Scientist: The starting design is a nanobody against a bacterial carboxymuconolactone decarboxylase-like domain-containing protein.

Target: MARLCAVNLQRETPMSDLPQPDASLFGDIAPKFAQLTDEVLFADLWQRPALSPRERSLVTVAALVALYRPQQLPFHLSRALDNGLRHDELAEAIAHLAFYAGWPCAASALPLLRAATASAA

Starting nanobody: EVQLVESGGGLVQAGGSLRLSCAASGSGYRFWNPRWYRQAPGKQRELVASISSRGTGKYVDSVKGRFTISRDNAENTLYLQMNSLKPEDTAVYYCWDLPGPFGGGDYWGQGTQVTVSS

The predicted pose of the binder on its target:
């Protein structure tokens, strides 16, 4: 891991006043990437009214299923449920995508949907 | 590394109110998909409340109109305001988050006991 040169930062900005890097966005190793993710993707794009939260979640889940992105899919399935998509609607969308994106990526998404609907305990 | 810590539980009479808080201990953590769950004695853990990506609360029917989920992004704290409490609300309450859009597992709090006496 590359070491930040903190000597000048400590003299000009107290360490206790610096924003903590958001490790869930890789802010500890990629601060610009984390900043763009937070400020542009989630704080701006996801908040735009042209699509509802429900519609944005459906589009996002569909893309992740079709592109076979299983590492990002649990987050967005959970968010889709919180944004008003039902389990049966997400299952229907996955079945629909099997005919356009292929059966294996759709089939791989179904265990993740099951996990998202189960209590995490 | 990251620990979710609930507070604000306790003993309260029916009709009373409590406010639960959940904070993260750990550098760089923020809530992404937070929820409140509860587990009553002898029962399965159940979802109580969640927040949409636009900040709208969603609730199990038994608590609608009585409970309010909210969060303070500046303080990185999740809340559950519980009003008009009933004995059936007695449970251990857990906060939960599925953090980070880029992968990783979920986080559970340790739980805080809420007891509503008749």
């Amino acid at each position: 891991m590359a070491r930040l040169c903190a000597v000048n930062l400590q003299r000009e900005t107290p360490m206790s006043d610096l924003p903590q890097p958001d490790a869930s966005l890789f802010g500890d190793i990629a601060p610009k990437f984390a900043q763009l993710t937070d400020e542009v993707l989630f704080a701006d794009l996801w908040q735009r009214p042209a699509l509802s939260p429900r519609e944005r979640s459906l589009v996002t889940v569909a893309a992740l299923v079709a592109l076979y992105r299983p590492q990002q899919l649990p987050f967005h399935l959970s968010r889709a449920l919180d944004n008003g998509l039902r389990h049966d609607e997400l299952a229907e969308a996955i079945a629909h995508l099997a005919f356009y994106a292929g059966w294996p990526c759709a089939a791989s998404a179904l265990p993740l949907l099951r996990a998202a609907t189960a209590s995490a305990a | 590394e990251v620990q979710l810590v609930e507070s604000g539980g306790g003993l309260v009479q029916a009709g009373g109110s409590l406010r639960l808080s959940c904070a993260a201990s750990g550098s760089g953590y923020r809530f992404w998909n937070p929820r409140w769950y509860r587990q009553a004695p002898g029962k399965q853990r159940e979802l109580v409340a969640s927040i949409s990506s636009r900040g709208t609360g969603k609730y199990v029917d038994s608590v609608k109109g009585r409970f309010t989920i909210s969060r303070d992004n500046a303080e990185n704290t999740l809340y559950l305001q519980m009003n008009s409490l009933k004995p059936e609300d007695t449970a251990v309450y857990y906060c939960w988050d599925l953090p980070g859009p880029f992968g990783g597992g979920d986080y559970w709090g340790q739980g805080t006991q809420v007891t509503v006496s008749s």

How does it sit?

Colleague: Every structure and binding outcome here is a computed prediction, not a measurement. Numbering runs sequentially along each chain, without an antibody scheme.

The binder's Trp32 in CDR1 and Pro101 in CDR3 rest on the target's Leu25, Phe42 and Phe75, with binder Leu98 and Phe102 covering hydrophobic surface nearby. Binder Arg30 forms salt bridges with target Asp22 and Asp38, and binder Arg35 with target Asp82. CDR2 lies against the target's Gln47, Arg79 and Asn83.

Scientist: Does changing the binder's Pro101 to Asp make it stick better?

Colleague: No, predicted binding is far worse. Proline's ring lies against target Leu25, Phe42 and Phe75, whereas the aspartate candidate has no reliable pose. Putting a charge among these oily side chains is probably costly, as may be losing proline's restraint on the loop.

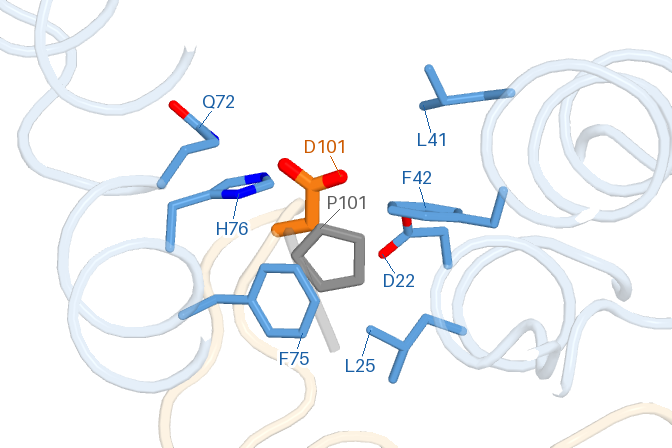
Binder Pro101 to Asp near target Leu25, Phe42 and Phe75, with the old side chain gray, the new one orange and target residues blue. Throughout, dashed lines are the polar contacts of just the one model drawn; the description keeps to bonds found in a majority of the models.

Scientist: Is Ser53 to Arg with Gly100 to Arg predicted to strengthen or weaken binding?

Colleague: To weaken it greatly. Ser53 in CDR2 hydrogen-bonds to target Gln47 and Asn83 and sits against Arg79, while Gly100 in CDR3 grazes target Ser24 and Phe75. With both arginines, the binder cannot be placed confidently. Crowding or repulsion from Arg79 is plausible, but either substitution could be responsible.

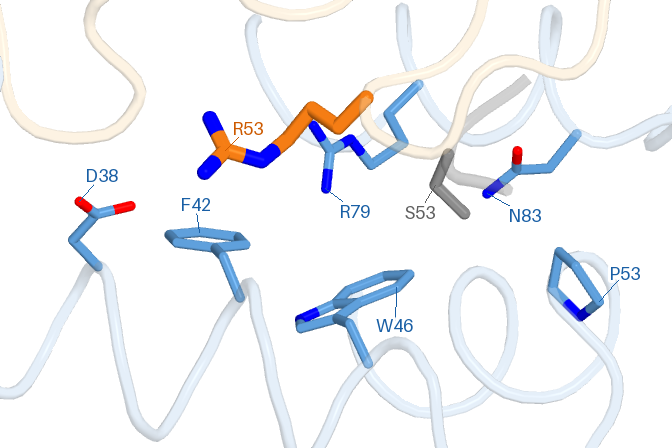
Ser53 to Arg, overlaid on the earlier pose, near target Arg79 and Asn83.

Scientist: Tell me whether Ser50 to Thr with Pro101 to Phe gains or loses affinity.

Colleague: It loses a great deal of predicted affinity. Ser50 in CDR2 only brushes target Asp82, while Pro101 occupies the hydrophobic patch, and this candidate finds no convincing pose. Phenylalanine suits the patch chemically but may be too bulky, though threonine's share is unknown.

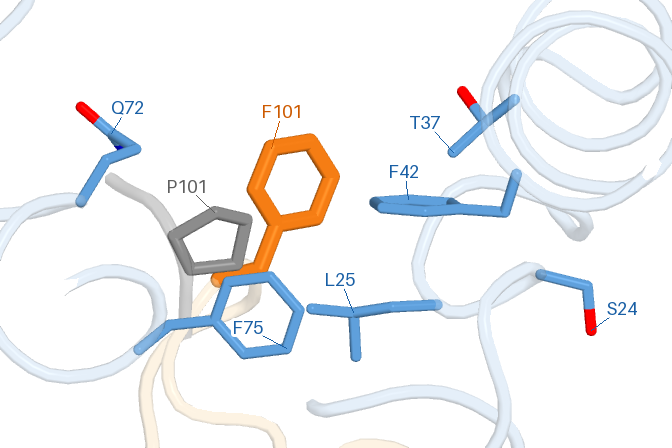
Pro101 to Phe near target Leu25, Phe42 and Phe75.

Scientist: Does Ser27 to Lys with Ile51 to Leu do anything to binding?

Colleague: Yes, it sharply weakens predicted binding. Ser27 in CDR1 has no lasting target contact, and Ile51 in CDR2 hardly reaches target Asp82, yet the pose becomes uncertain. The contacts don't explain this.

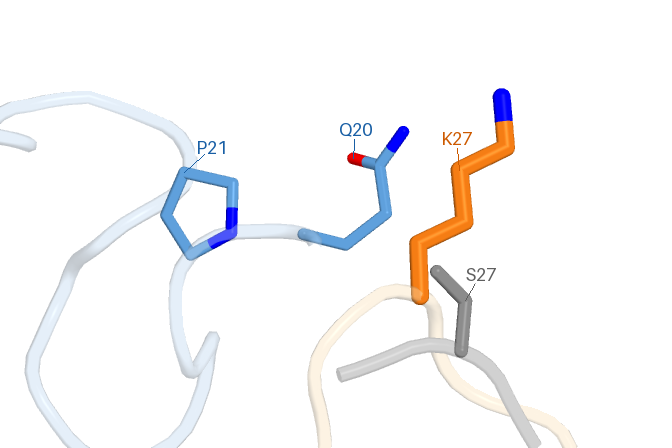
Ser27 to Lys near target Gln20 and Pro21.

Scientist: With Phe102 to Lys, does the binder hold on any differently?

Colleague: Yes, its modelled hold is far weaker. This CDR3 phenylalanine nestles against target Leu25, Phe26, Phe33 and Thr37, and lysine leaves no dependable pose. A flexible, charged side chain is likely a poor replacement for a flat ring on this largely nonpolar surface.

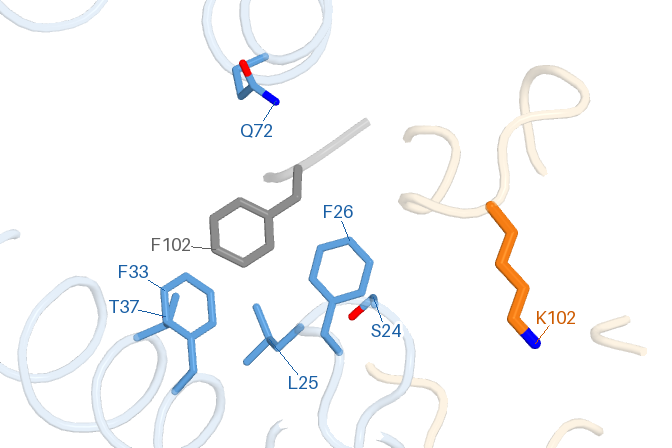
Phe102 to Lys, overlaid on the earlier pose, near target Leu25, Phe26, Phe33 and Thr37.

Scientist: Could Ser27 to Arg with Ser53 to Lys cost the binder some grip?

Colleague: Yes, the predicted grip loosens drastically. Ser27 has no stable contact to lose, but Ser53 has its hydrogen bonds, and no trustworthy pose emerges. Again a long, positive side chain replaces the serine beside target Arg79, which suggests a mismatch without separating the substitutions.

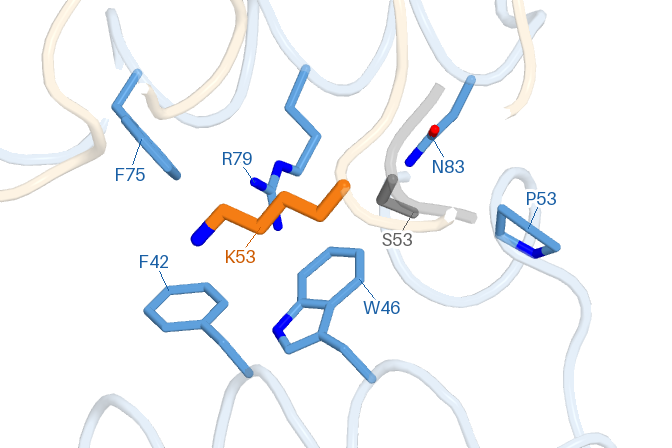
Ser53 to Lys, overlaid on the earlier pose, near target Arg79 and Asn83.

Scientist: Does Gly28 to Tyr with Pro101 to Met make it stick better?

Colleague: No, computed binding is much worse, so the starting sequence remains the best design so far. Gly28 in CDR1 skims target Asp22 and Ser24, Pro101 meets the hydrophobic patch, and their replacements give no clear placement. Methionine is oily but lacks proline's rigidity, and tyrosine might crowd CDR1. Either could matter.

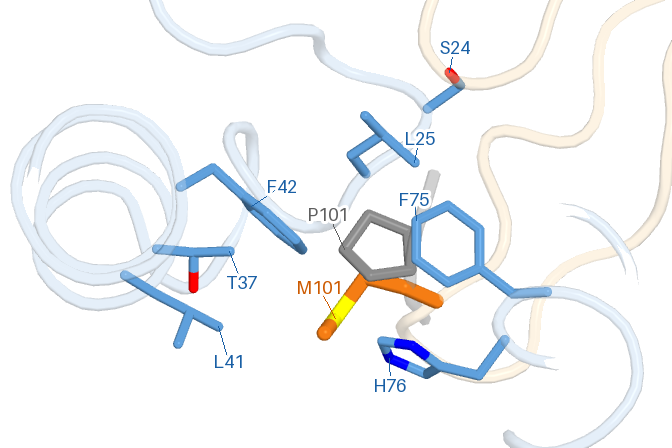
Pro101 to Met near target Leu25, Phe42 and Phe75.

Scientist: Should Ser27 to Gly with Leu98 to Arg strengthen or weaken binding?

Colleague: It is predicted to strengthen it, and both substitutions carry forward. Position 27 still makes no steady contact. In CDR3, Arg98 keeps leucine's packing against target Pro74 and Phe75 and also reaches Ser78, although binder Arg35 loses a hydrogen bond to that serine. Arginine's hydrocarbon stem can cover nonpolar surface while its tip reaches polar groups, but this pair alone can't assign the credit.

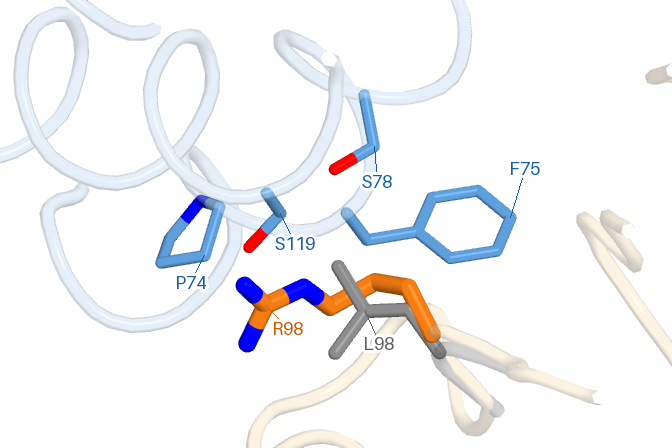
Leu98 to Arg near target Pro74, Phe75 and Ser78.

Scientist: On that background, does Pro101 to Asn gain or lose affinity?

Colleague: It loses heavily in predicted affinity. Proline's packing on target Leu25, Phe42 and Phe75 gives way to an unresolved pose. Asparagine is uncharged, so charge can't be the whole problem at this position. Proline's compact, rigid, nonpolar ring seems to be what fits.

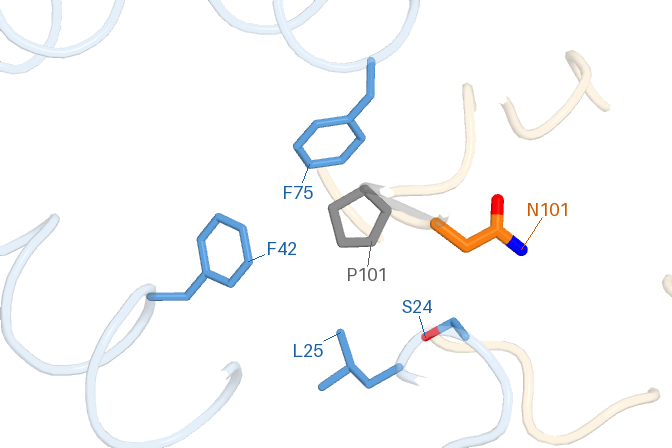
Pro101 to Asn, overlaid on the earlier pose, near target Leu25, Phe42 and Phe75.

Scientist: Does Asp106 to Glu affect binding at all?

Colleague: Yes, it strengthens predicted binding, making this the best design so far. The CDR3 aspartate scarcely touches target Ser119, whereas glutamate hydrogen-bonds to it, plausibly through its extra reach. Binder Arg98 also gains a hydrogen bond to the backbone of target Pro74, so the benefit may be partly indirect.

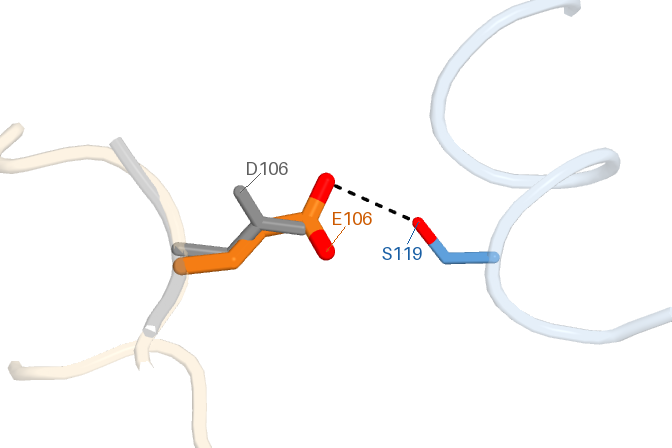
Asp106 to Glu beside target Ser119.

Scientist: If we swap Ser53 to Asp, does the hold change?

Colleague: Yes, the modelled hold weakens, and serine stays. Aspartate adds a salt bridge to target Arg79 and keeps the bonds to Asn83, but loses the backbone hydrogen bond to Gln47. Binder Arg54 trades a bond to target Leu51's backbone for one to Gln47. The contacts don't clearly explain the loss, though a salt bridge may not repay the cost of stripping water from its charges.

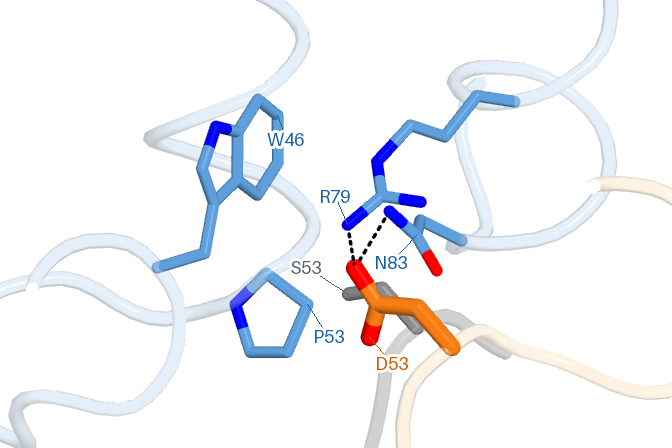
Ser53 to Asp near target Arg79 and Asn83.

Scientist: Could Arg35 to Ile with Phe102 to Asp loosen the grip?

Colleague: Yes, the predicted grip is far looser, with no credible pose. Isoleucine cannot make Arg35's salt bridge to target Asp82 or its hydrogen bond to Ser78's backbone. Aspartate puts a charge where Phe102 meets the target's leucine and phenylalanines. Either loss might be enough.

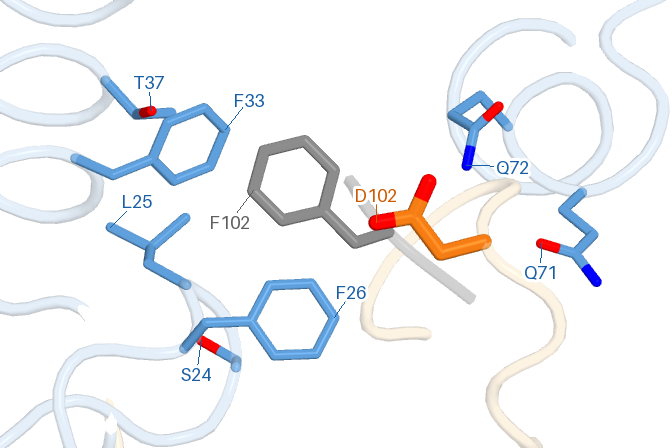
Phe102 to Asp, overlaid on the earlier pose, near target Leu25, Phe26 and Phe33.

Scientist: Does reverting Gly27 to Ser improve binding?

Colleague: No, predicted binding stays roughly where it was, and glycine is kept. Glycine has no regular contact, and serine merely brushes target Gln20. This suggests that Arg98 supplied the earlier gain when it arrived with Gly27.

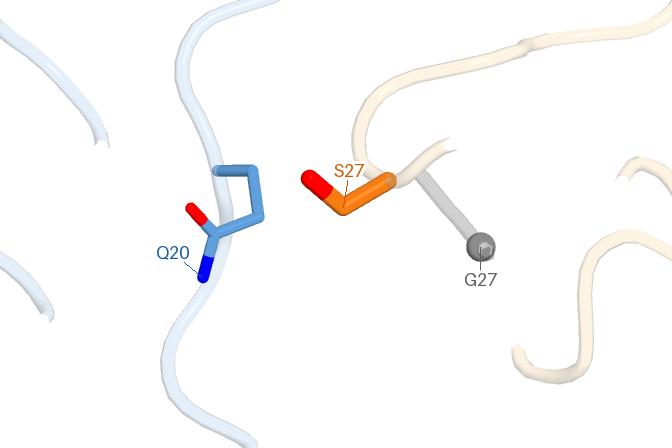
Gly27 to Ser near target Gln20, with the old binder overlaid on the new pose.

Scientist: Is Asn33 to Val with Ser53 to Asp predicted to strengthen or weaken binding?

Colleague: To strengthen it, so both join the best design so far. In CDR1, valine lies against target Phe75 and Arg79, as asparagine does just before the swap. Asp53 again bridges to Arg79, with the same shift in binder Arg54's bonds.

Since Asp53 alone is unfavorable on this background, Val33 makes the difference. Its nonpolar branches probably suit the phenyl ring and arginine stem better than an amide does. Whether valine needs Asp53 is untested.

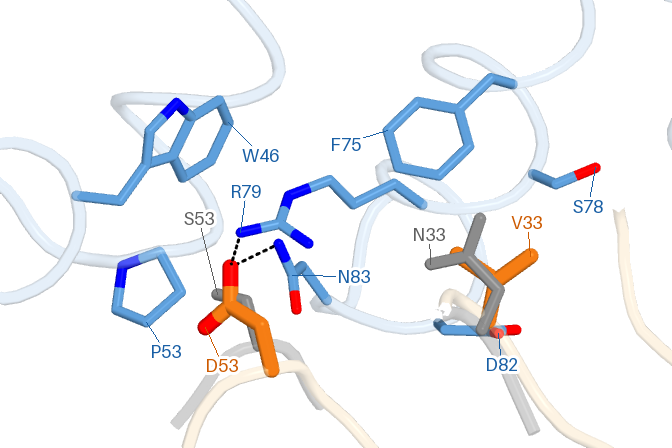
Asn33 to Val and Ser53 to Asp near target Phe75, Arg79 and Asn83.

Scientist: Does Ser50 to His gain or lose affinity?

Colleague: It loses predicted affinity. Serine only grazes target Asp82, while histidine presses against it and forms a hydrogen bond. However, binder Lys58 loses its bond to the backbone of target Leu81. The larger ring may disturb this edge of the interface more than it helps.

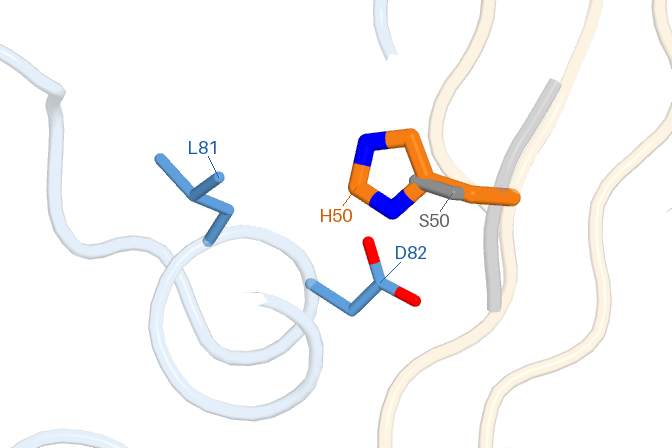
Ser50 to His near target Leu81 and Asp82.

Scientist: Does Trp96 to His with Phe102 to Tyr do anything to binding?

Colleague: Yes, computed binding is far weaker. At the base of CDR3, histidine loses tryptophan's light touch on target Ser78. Tyr102 keeps phenylalanine's packing and adds a hydrogen bond to target Thr37. Binder Val33 and Ser50 gain contacts too, while Arg54 loses a bond to target Arg48's backbone but escapes the like charge of Arg56.

These changes don't account for so large a drop. Trp96 may support the loop, or the new hydroxyl may be awkward to bury.

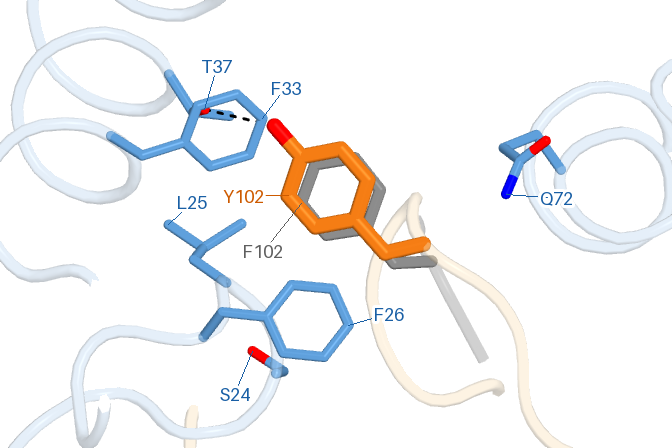
Phe102 to Tyr near target Leu25, Phe26, Phe33 and Thr37.

Scientist: With Glu106 to Arg, does the binder hold on any differently?

Colleague: Yes, its predicted hold is much poorer. Glu106 has no persistent target contact by now. Arginine forms a salt bridge with target Glu12, but the pose shifts: binder Trp32 loses its contacts with target Ser24 and Leu25, and binder Arg54 its hydrogen bond to Gln47. The new attraction may draw the binder out of a better fit.

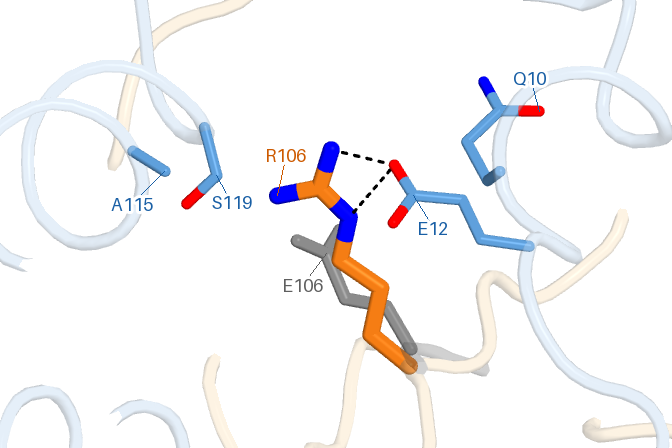
Glu106 to Arg near target Glu12 and Ser119, with the old binder overlaid on the new pose.

Scientist: Which design comes out best overall?

Colleague: The one carrying Ser27 to Gly, Asn33 to Val, Ser53 to Asp, Leu98 to Arg and Asp106 to Glu. Its modelled interface is confident, and its predicted binding is far better than the start's.

Final nanobody: EVQLVESGGGLVQAGGSLRLSCAASGGGYRFWVPRWYRQAPGKQRELVASISDRGTGKYVDSVKGRFTISRDNAENTLYLQMNSLKPEDTAVYYCWDRPGPFGGGEYWGQGTQVTVSS

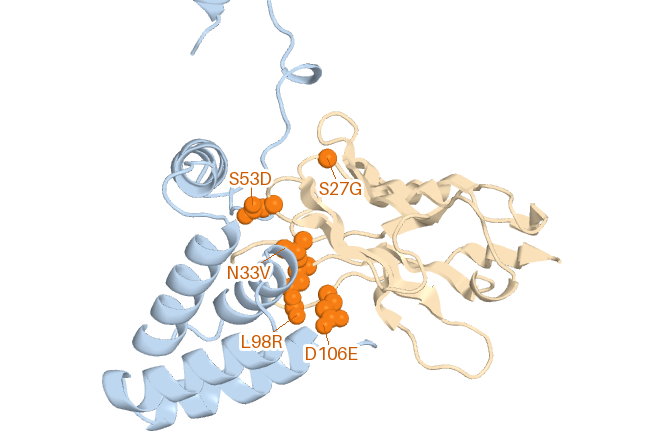
The final complex, with the target pale blue, the binder pale orange and side chains that differ from the start as orange spheres.

Scientist: So what does this target want from a binder?

Colleague: The predictions favor a nonpolar core, with binder Trp32 and rigid Pro101 on target Leu25, Phe42 and Phe75, and binder Phe102 on target Leu25, Phe26, Phe33 and Thr37. Beside it, they favor valine at binder position 33 and arginine at 98, which spans target Pro74, Phe75 and Ser78.

Around that core, the favored design pairs binder Arg30, Arg35 and Asp53 with target Asp38, Asp82 and Arg79 respectively, though Asp53 is supported only alongside Val33. Position 106 does best with glutamate, position 50 prefers serine to histidine, and position 27 accepts glycine or serine.

The predictions argue against replacing Pro101, putting a charge at 102 or arginine at 106 and, less certainly, long positive side chains at 53. They favor a new hydrogen bond or salt bridge only when the rest of the fit survives it.